Biochemist: The target is an anti-sigma factor antagonist from Anaerolineae, possibly one domain of it: MTANKLEVTVHYQPNAAVFDLSGELTALAGEALQAAYGAAENQNPEVIFLNFASVDYINSTGIAAIISLLARARQANRSLMAYGLRPFYAELFEVAGLANYMPILSAEADLLEPA

The starting nanobody, numbered sequentially like the target, is: QVQLVESGGGLVQAGDSLRLSCAASGRTPYRMAMAWFRQAPGKEREFVAAIFNIFGSTYYADSVRGRFTISKDNAKNTVNLRMNSLKSEDTAIYYCAASLPRSKINVGNEEDYDYWGQGTQVTVSS

Predicted structure:
Amino acid sequence: MTANKLEVTVHYQPNAAVFDLSGELTALAGEALQAAYGAAENQNPEVIFLNFASVDYINSTGIAAIISLLARARQANRSLMAYGLRPFYAELFEVAGLANYMPILSAEADLLEPA
Amino acid sequence: QVQLVESGGGLVQAGDSLRLSCAASGRTPYRMAMAWFRQAPGKEREFVAAIFNIFGSTYYADSVRGRFTISKDNAKNTVNLRMNSLKSEDTAIYYCAASLPRSKINVGNEEDYDYWGQGTQVTVSS
Repeated sequence: MTANKLEVTVHYQPNAAVFDLSGELTALAGEALQAAYGAAENQNPEVIFLNFASVDYINSTGIAAIISLLARARQANRSLMAYGLRPFYAELFEVAGLANYMPILSAEADLLEPA
Repeated sequence: QVQLVESGGGLVQAGDSLRLSCAASGRTPYRMAMAWFRQAPGKEREFVAAIFNIFGSTYYADSVRGRFTISKDNAKNTVNLRMNSLKSEDTAIYYCAASLPRSKINVGNEEDYDYWGQGTQVTVSS
């Protein structure tokens, strides 16, 4: 039985790359993430966004793969940022301290409280 | 360093439309959010509209919702504000602002924006 692989689709905005992640973030994810990074670094992006909207499952080895990607990005002075995480996984990233190094973006805003 | 330049302001009559543009000049870092604020004579500067670049989502102050539309042009790296059904209370200096990436932003909070333009005057006569 074949494990559900992570698939990564890369697209670009000015000075940014976006990795659309689909599937499961487990031990098998590392190669796909590193390959996407290798392709994206040729564009010298200032920031890489990880879109987790189609990620159905994350375990500890998947988190380790993200940490490895984060380390590579930081060595090259690139930021890594996440969005689209299900609330459970977003909270898990916060509690584990990963959000201090890879901010988790929120779509909400308080439009009725101007400065 | 980022320099934001507004254009498109002017004098119009109530009921008219106007389009403001905000262009960045020089080398620009990724701007997570772009916004318009305005300041009427004798009042505090207030939020008008914002767009999150990565999400494409838009936000509006209640006073302009349904009349104003914020949009971006990635090819020109500009943000625009189309203002329809203008009223005299829309008279103000309109400022463009940009936020660098951060984990949370309150789009209505001036302190969450890192770069500001000089402003463009919009005057709506009745």

Structural biologist: Every structure and outcome we discuss is a computational prediction, not a measurement.

Biochemist: What happens on changing phenylalanine 55 to leucine? That CDR2 ring rests against the target's Tyr83 and Ala107.

Structural biologist: The candidate ranks far worse, and the model cannot place it reliably on the target. Leucine is still hydrophobic, so the broad, flat ring probably matters beside Tyr83. We keep the starting design.

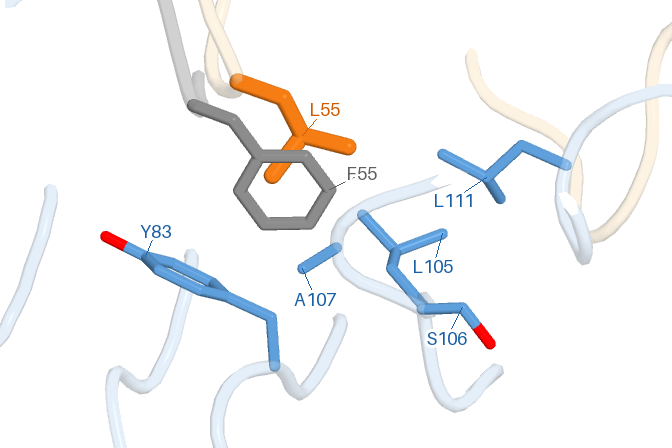
Phenylalanine 55 to leucine near target Tyr83 and Ala107, with the old side chain gray, the new one orange and target residues blue. The close-ups each come from a single predicted structure, whose polar contacts are dashed; a bond that most other predictions lack is treated as absent in the text.

Biochemist: How about isoleucine 54 to leucine in CDR2, with serine 103 to proline, lysine 104 to arginine and aspartate 112 to glutamate in CDR3? Ile54 meets target Phe49 and Tyr83, Ser103 grazes target residues 103 to 106, and the others have no lasting contact.

Structural biologist: This comes out ahead in the prediction and becomes the running best. Leu54 keeps both aromatic neighbors and adds a backbone hydrogen bond to target Gln13. Pro103 pairs backbones with target Ser106, Arg104 forms a salt bridge with target Asp110, and Glu112 stays free. Binder Tyr59 and Asn106 gain hydrogen bonds to the target backbone, while binder Met32 loses target Leu105. The added polar contacts may explain the gain, but no single mutation can take credit.

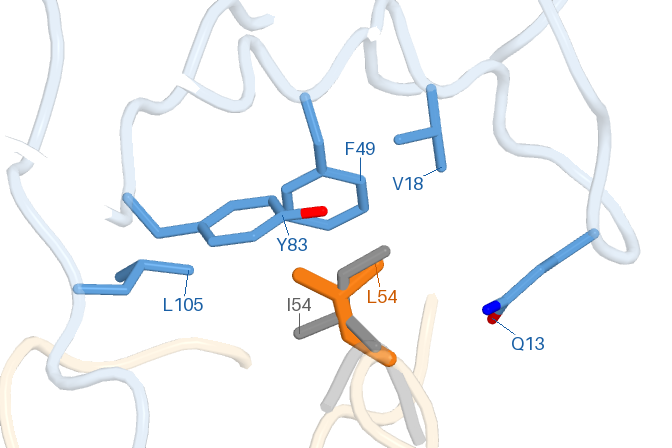
Isoleucine 54 to leucine, with target Gln13, Phe49 and Tyr83.

Biochemist: And glycine 108 to proline? This CDR3 glycine only brushes target Asp110, Leu111 and Glu113.

Structural biologist: It is less likely to bind, by the model, so glycine stays. Proline merely skims target Leu112. Binder Tyr59 loses its hydrogen bond to target Ala109 and its contact with Leu111, and binder Asn106 loses its bond to target Leu112. Proline's rigid backbone may distort the loop.

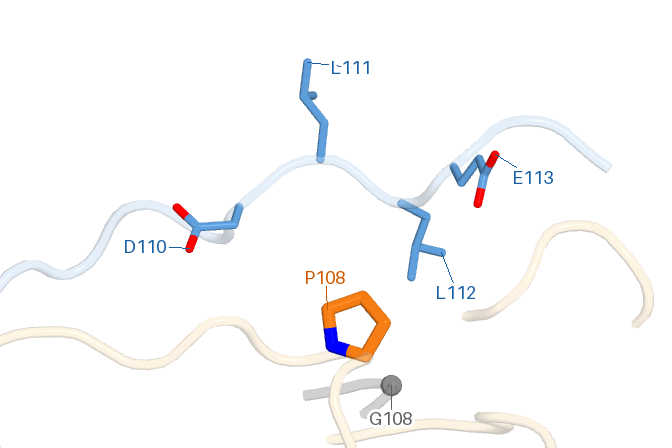
Glycine 108 to proline, beside target Asp110 through Glu113.

Biochemist: Take methionine 32 to leucine, asparagine 53 to isoleucine, asparagine 106 to leucine and glutamate 112 to aspartate. Asn53 grazes target Gln13, Asn106 lies against target Leu112 and hydrogen-bonds to its backbone, and the others are unengaged.

Structural biologist: The set ranks worse and is dropped. Leu32 reaches target Leu105, Ile53 still grazes Gln13, and Asp112 stays free. Leu106 meets target Asp110 and Glu113, but its side chain cannot hydrogen-bond. Binder Tyr59 also loses its bond to Ala109. Those losses may contribute, though the mutations cannot be separated.

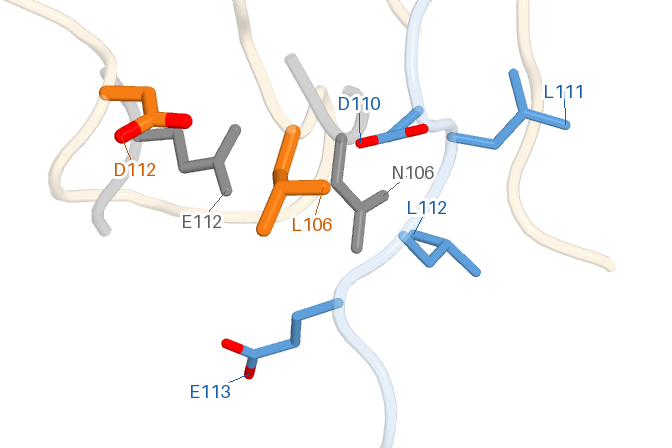
Asparagine 106 to leucine and glutamate 112 to aspartate, with target Asp110 through Glu113.

Biochemist: What about methionine 32 to phenylalanine alone? In the running best, this CDR1 methionine has no settled partner.

Structural biologist: That is expected to enhance affinity, and we carry it forward. Phe32 lies against target Leu105, and binder Val107 picks up target Ala109. A rigid ring plausibly fills this hydrophobic space better than flexible methionine.

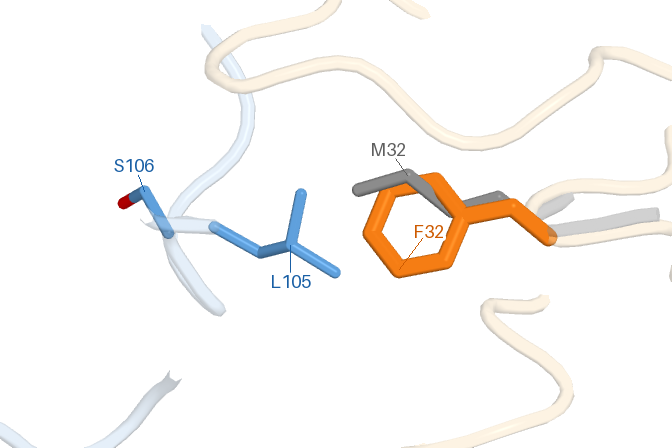
Methionine 32 to phenylalanine, near target Leu105 and Ser106.

Biochemist: Next is proline 103 to tryptophan, where the binder's backbone bonds to that of target Ser106.

Structural biologist: The prediction puts it far behind, and proline stays. Trp103 keeps the bond and adds contact with target Ile104 and Leu105, but binder Thr28 loses its backbone bond to target Asn15. The bulky ring may shift the whole nanobody, at a cost the added contact cannot repay.

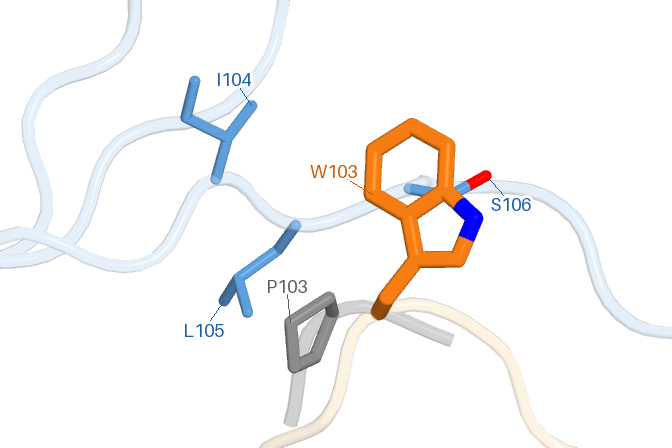
Proline 103 to tryptophan, with target Ile104, Leu105 and Ser106.

Biochemist: And asparagine 106 to arginine? Here the asparagine sits against target Asp110.

Structural biologist: It ranks about the same, so the running best is unchanged. Arg106 leans on target Glu113 instead, without a salt bridge. Apparently one contact replaces another, and positive charge near acidic residues is no automatic gain.

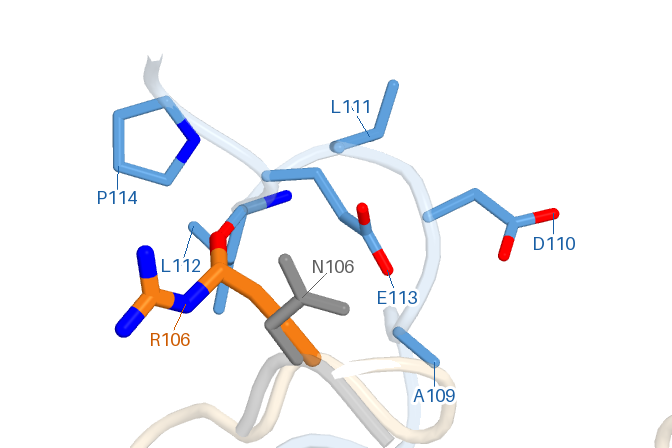
Asparagine 106 to arginine, with target Asp110, Leu112 and Glu113.

Biochemist: What does phenylalanine 52 to isoleucine do? That CDR2 ring contacts target Ala109.

Structural biologist: It gives what is expected to be a stronger binder, our new running best. Ile52 still meets Ala109, though binder Val107 no longer does. Binder Arg104 gains a hydrogen bond to target Ser106 and settles against Asp110. The smaller side chain may let CDR3 seat better.

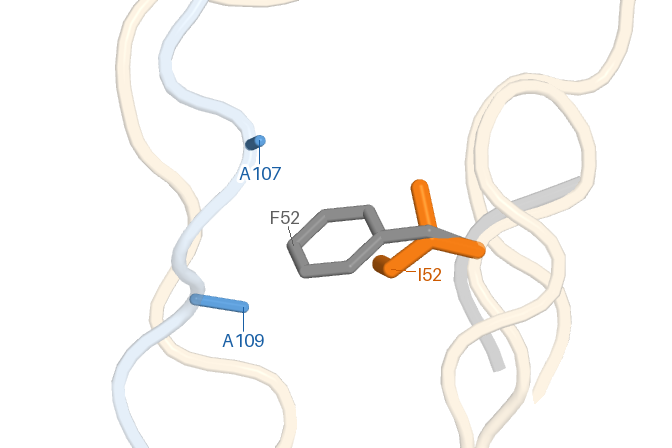
Phenylalanine 52 to isoleucine, near target Ala107 and Ala109.

Biochemist: Consider phenylalanine 55 to tyrosine, serine 57 to asparagine, asparagine 106 to tyrosine and valine 107 to glutamine. On the target, Phe55 touches Tyr83, Ser106 and Ala107, and Ser57 skims Ala107. The binder's Asn106 holds Asp110 and Leu112, while Val107 pairs backbones with Asp110 and contacts Leu111.

Structural biologist: This candidate is far less likely to bind, by the model, and is discarded. Tyr55 keeps Tyr83, bonds to the target's Ser106 backbone and reaches Glu108 and Leu111. Asn57 also meets target Glu108, Tyr106 moves to target Glu113, and Gln107 to target Leu112. Binder Phe47 loses Leu111, Ile52 trades Ala109 for Leu111, and Tyr59 loses its Ala109 bond. The target's loop seems to be held in a different, poorer arrangement, with no single culprit established.

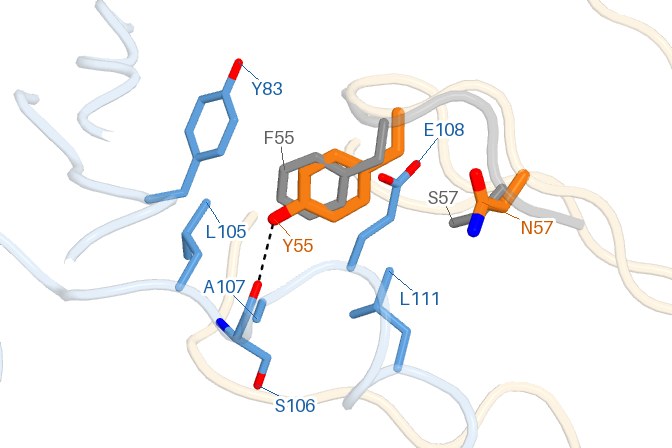
Phenylalanine 55 to tyrosine and serine 57 to asparagine, with target Tyr83, Ser106, Glu108 and Leu111.

Biochemist: How do asparagine 53 to threonine, glycine 56 to aspartate, proline 103 to alanine and arginine 104 to lysine fare? Asn53 and Pro103 make backbone bonds to target Gln13 and Ser106, respectively, and Gly56 is free. Arg104 bonds to target Ser106 and forms salt bridges with Glu108 and Asp110.

Structural biologist: Together they are expected to reduce affinity, so none is kept. Thr53 and Ala103 preserve the backbone bonds and Asp56 finds no partner, but Lys104 loses all lasting contact. That loss is a plausible cause, since arginine's broad guanidinium group spans several partners more readily than lysine's amine.

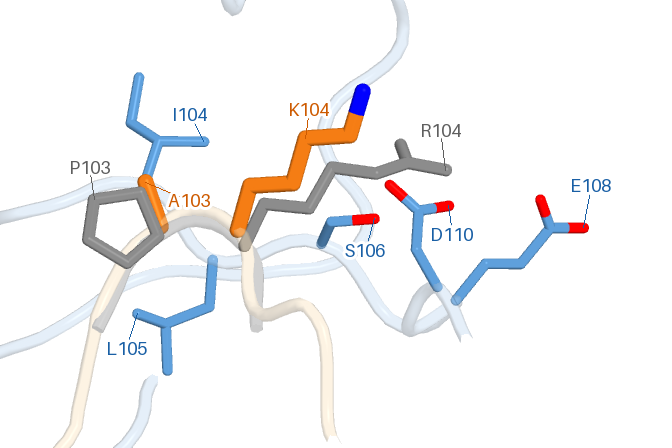
Proline 103 to alanine and arginine 104 to lysine, with target Ser106, Glu108 and Asp110.

Biochemist: Now tyrosine 30 to phenylalanine, leucine 54 to histidine, tyrosine 59 to serine and glycine 108 to aspartate. Tyr30 bonds to target Gln13 and Glu46 and nestles against Ala16, Val47 and Phe49. Leu54 holds target Gln13, Phe49 and Tyr83, Tyr59 bonds to target Ala109, and Gly108 brushes target Asp110 and Leu111.

Structural biologist: The result ranks far worse, with no trustworthy binding geometry, and is set aside. Phe30 lacks a hydroxyl, His54 brings polarity to a hydrophobic patch, Ser59 has little reach, and Asp108 adds charge near an acidic loop. Any of these could contribute.

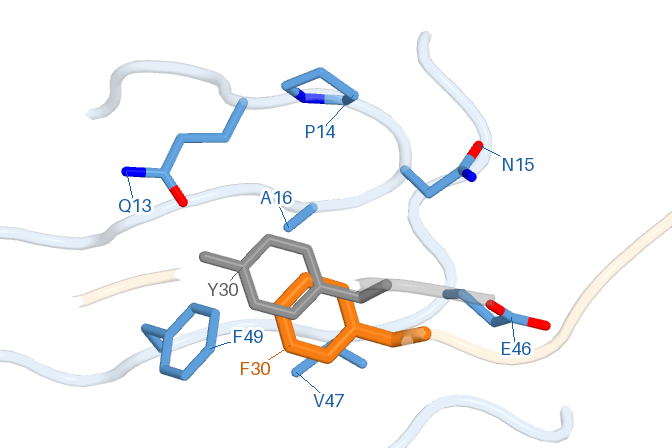
Tyrosine 30 to phenylalanine, with target Gln13, Ala16, Glu46, Val47 and Phe49.

Biochemist: What about glycine 108 to proline in the present running best, where glycine lightly touches target Asp110 and Leu111?

Structural biologist: Again it comes out behind, and glycine remains. Proline finds no stable partner, binder Phe47 loses target Leu111, and binder Ile52 and Tyr59 lose contact and hydrogen bonding, respectively, with target Ala109. The repeat suggests that glycine matters through loop shape.

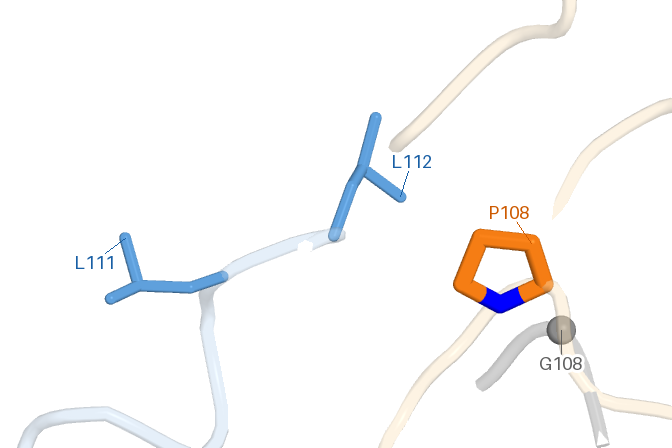
Glycine 108 to proline, near target Leu111 and Leu112.

Biochemist: Within CDR3, take arginine 102 to glutamate, proline 103 to serine, arginine 104 to lysine and asparagine 106 to leucine. Arg102 grazes target Leu105. The others hold the target as before: Pro103 at Ser106, Arg104 at Ser106, Glu108 and Asp110, and Asn106 at Asp110 and Leu112.

Structural biologist: A weaker binder is expected, so the running best stands. Glu102 still grazes Leu105, and Ser103 keeps its backbone pairing while adding a bond to target Ile104. Lys104 retains only the Asp110 salt bridge, and Leu106 exchanges Leu112 for target Glu113. The thinner polar network may be responsible.

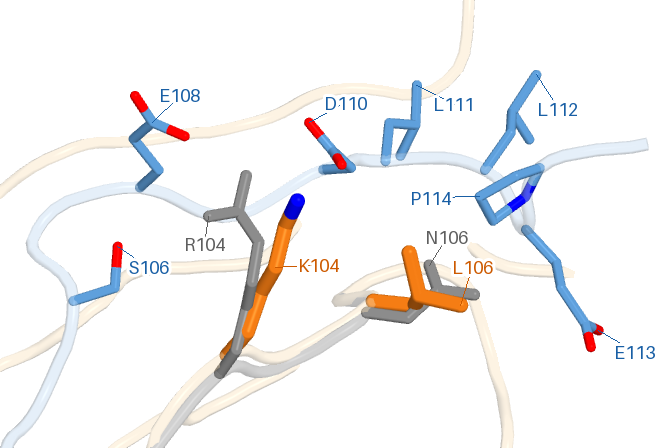
Asparagine 106 to leucine and arginine 104 to lysine, with target Ser106, Glu108, Asp110, Leu112 and Glu113.

Biochemist: And arginine 27 to histidine, at a CDR1 position with no persistent target contact?

Structural biologist: The ranking is essentially level, and we keep arginine. Histidine finds no partner either, which probably explains the indifference.

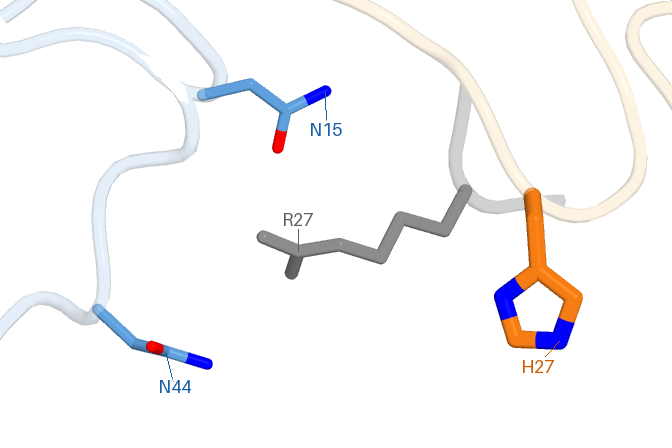
Arginine 27 to histidine, with target Asn15 and Asn44.

Biochemist: What of asparagine 53 to glutamate, leucine 54 to isoleucine, proline 103 to lysine and aspartate 114 to serine? Asn53 and Leu54 make backbone bonds to target Gln13, and Leu54 also meets Phe49 and Tyr83. Pro103 pairs with target Ser106, and Asp114 is free.

Structural biologist: This falls far behind in the prediction and is not kept. Ile54 retains the aromatic contacts, but neither it nor Glu53 bonds to Gln13. Lys103 trades its backbone pairing for a salt bridge with target Glu94, and Ser114 stays free. Binder Arg104 loses its bonds to target Ser106 and Asp110, and binder Asn106 its bond to Leu112. The new salt bridge apparently cannot offset all that.

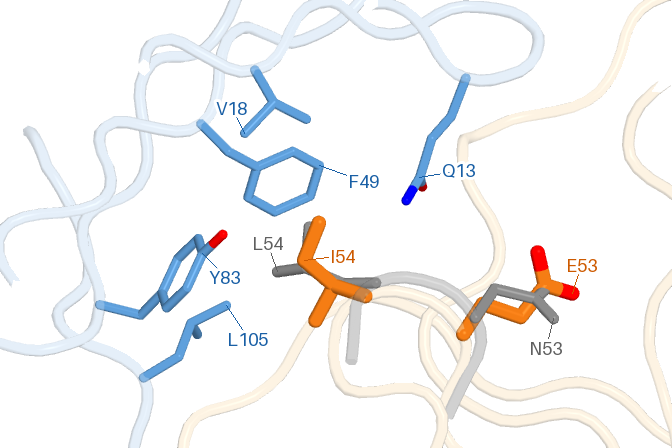
Leucine 54 to isoleucine and asparagine 53 to glutamate, with target Gln13, Phe49 and Tyr83.

Biochemist: Which design is best overall?

Structural biologist: The one carrying Phe32, Ile52, Leu54, Pro103, Arg104 and Glu112. It ranks far better than the start, with a confidently predicted interface: QVQLVESGGGLVQAGDSLRLSCAASGRTPYRFAMAWFRQAPGKEREFVAAIINLFGSTYYADSVRGRFTISKDNAKNTVNLRMNSLKSEDTAIYYCAASLPRPRINVGNEEEYDYWGQGTQVTVSS

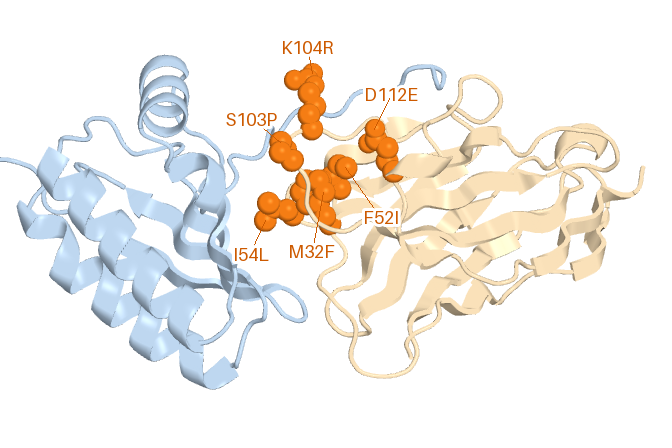
The final complex, target pale blue and binder pale orange, with side chains that differ from the start as orange spheres.

Biochemist: So what does this target want from a binder?

Structural biologist: The predictions favor hydrophobic cover for its strand residues Val47, Phe49, Met81 and Tyr83, supplied by binder Tyr30, Leu54, Phe55 and Pro101, with hydrogen bonds to target Gln13 alongside. Binder position 55 does best as phenylalanine. Phenylalanine also helps at 32, although its contact with target Leu105 does not persist in the final model.

Along the target's loop from Ser106 to Leu112, they favor backbone pairing through binder Pro103, Ile105 and Val107, and arginine at 104 to span target Glu108 and Asp110. Binder Ile52 and Tyr59 hold target Ala109, while framework Phe47 and Val107 cover Leu111. The preferences for Leu54 and Arg104 rest on combined mutations, so they are less certain.

They argue against leucine at binder position 55, tryptophan at 103, proline at 108, and new contacts bought at the expense of existing hydrogen bonds to that loop.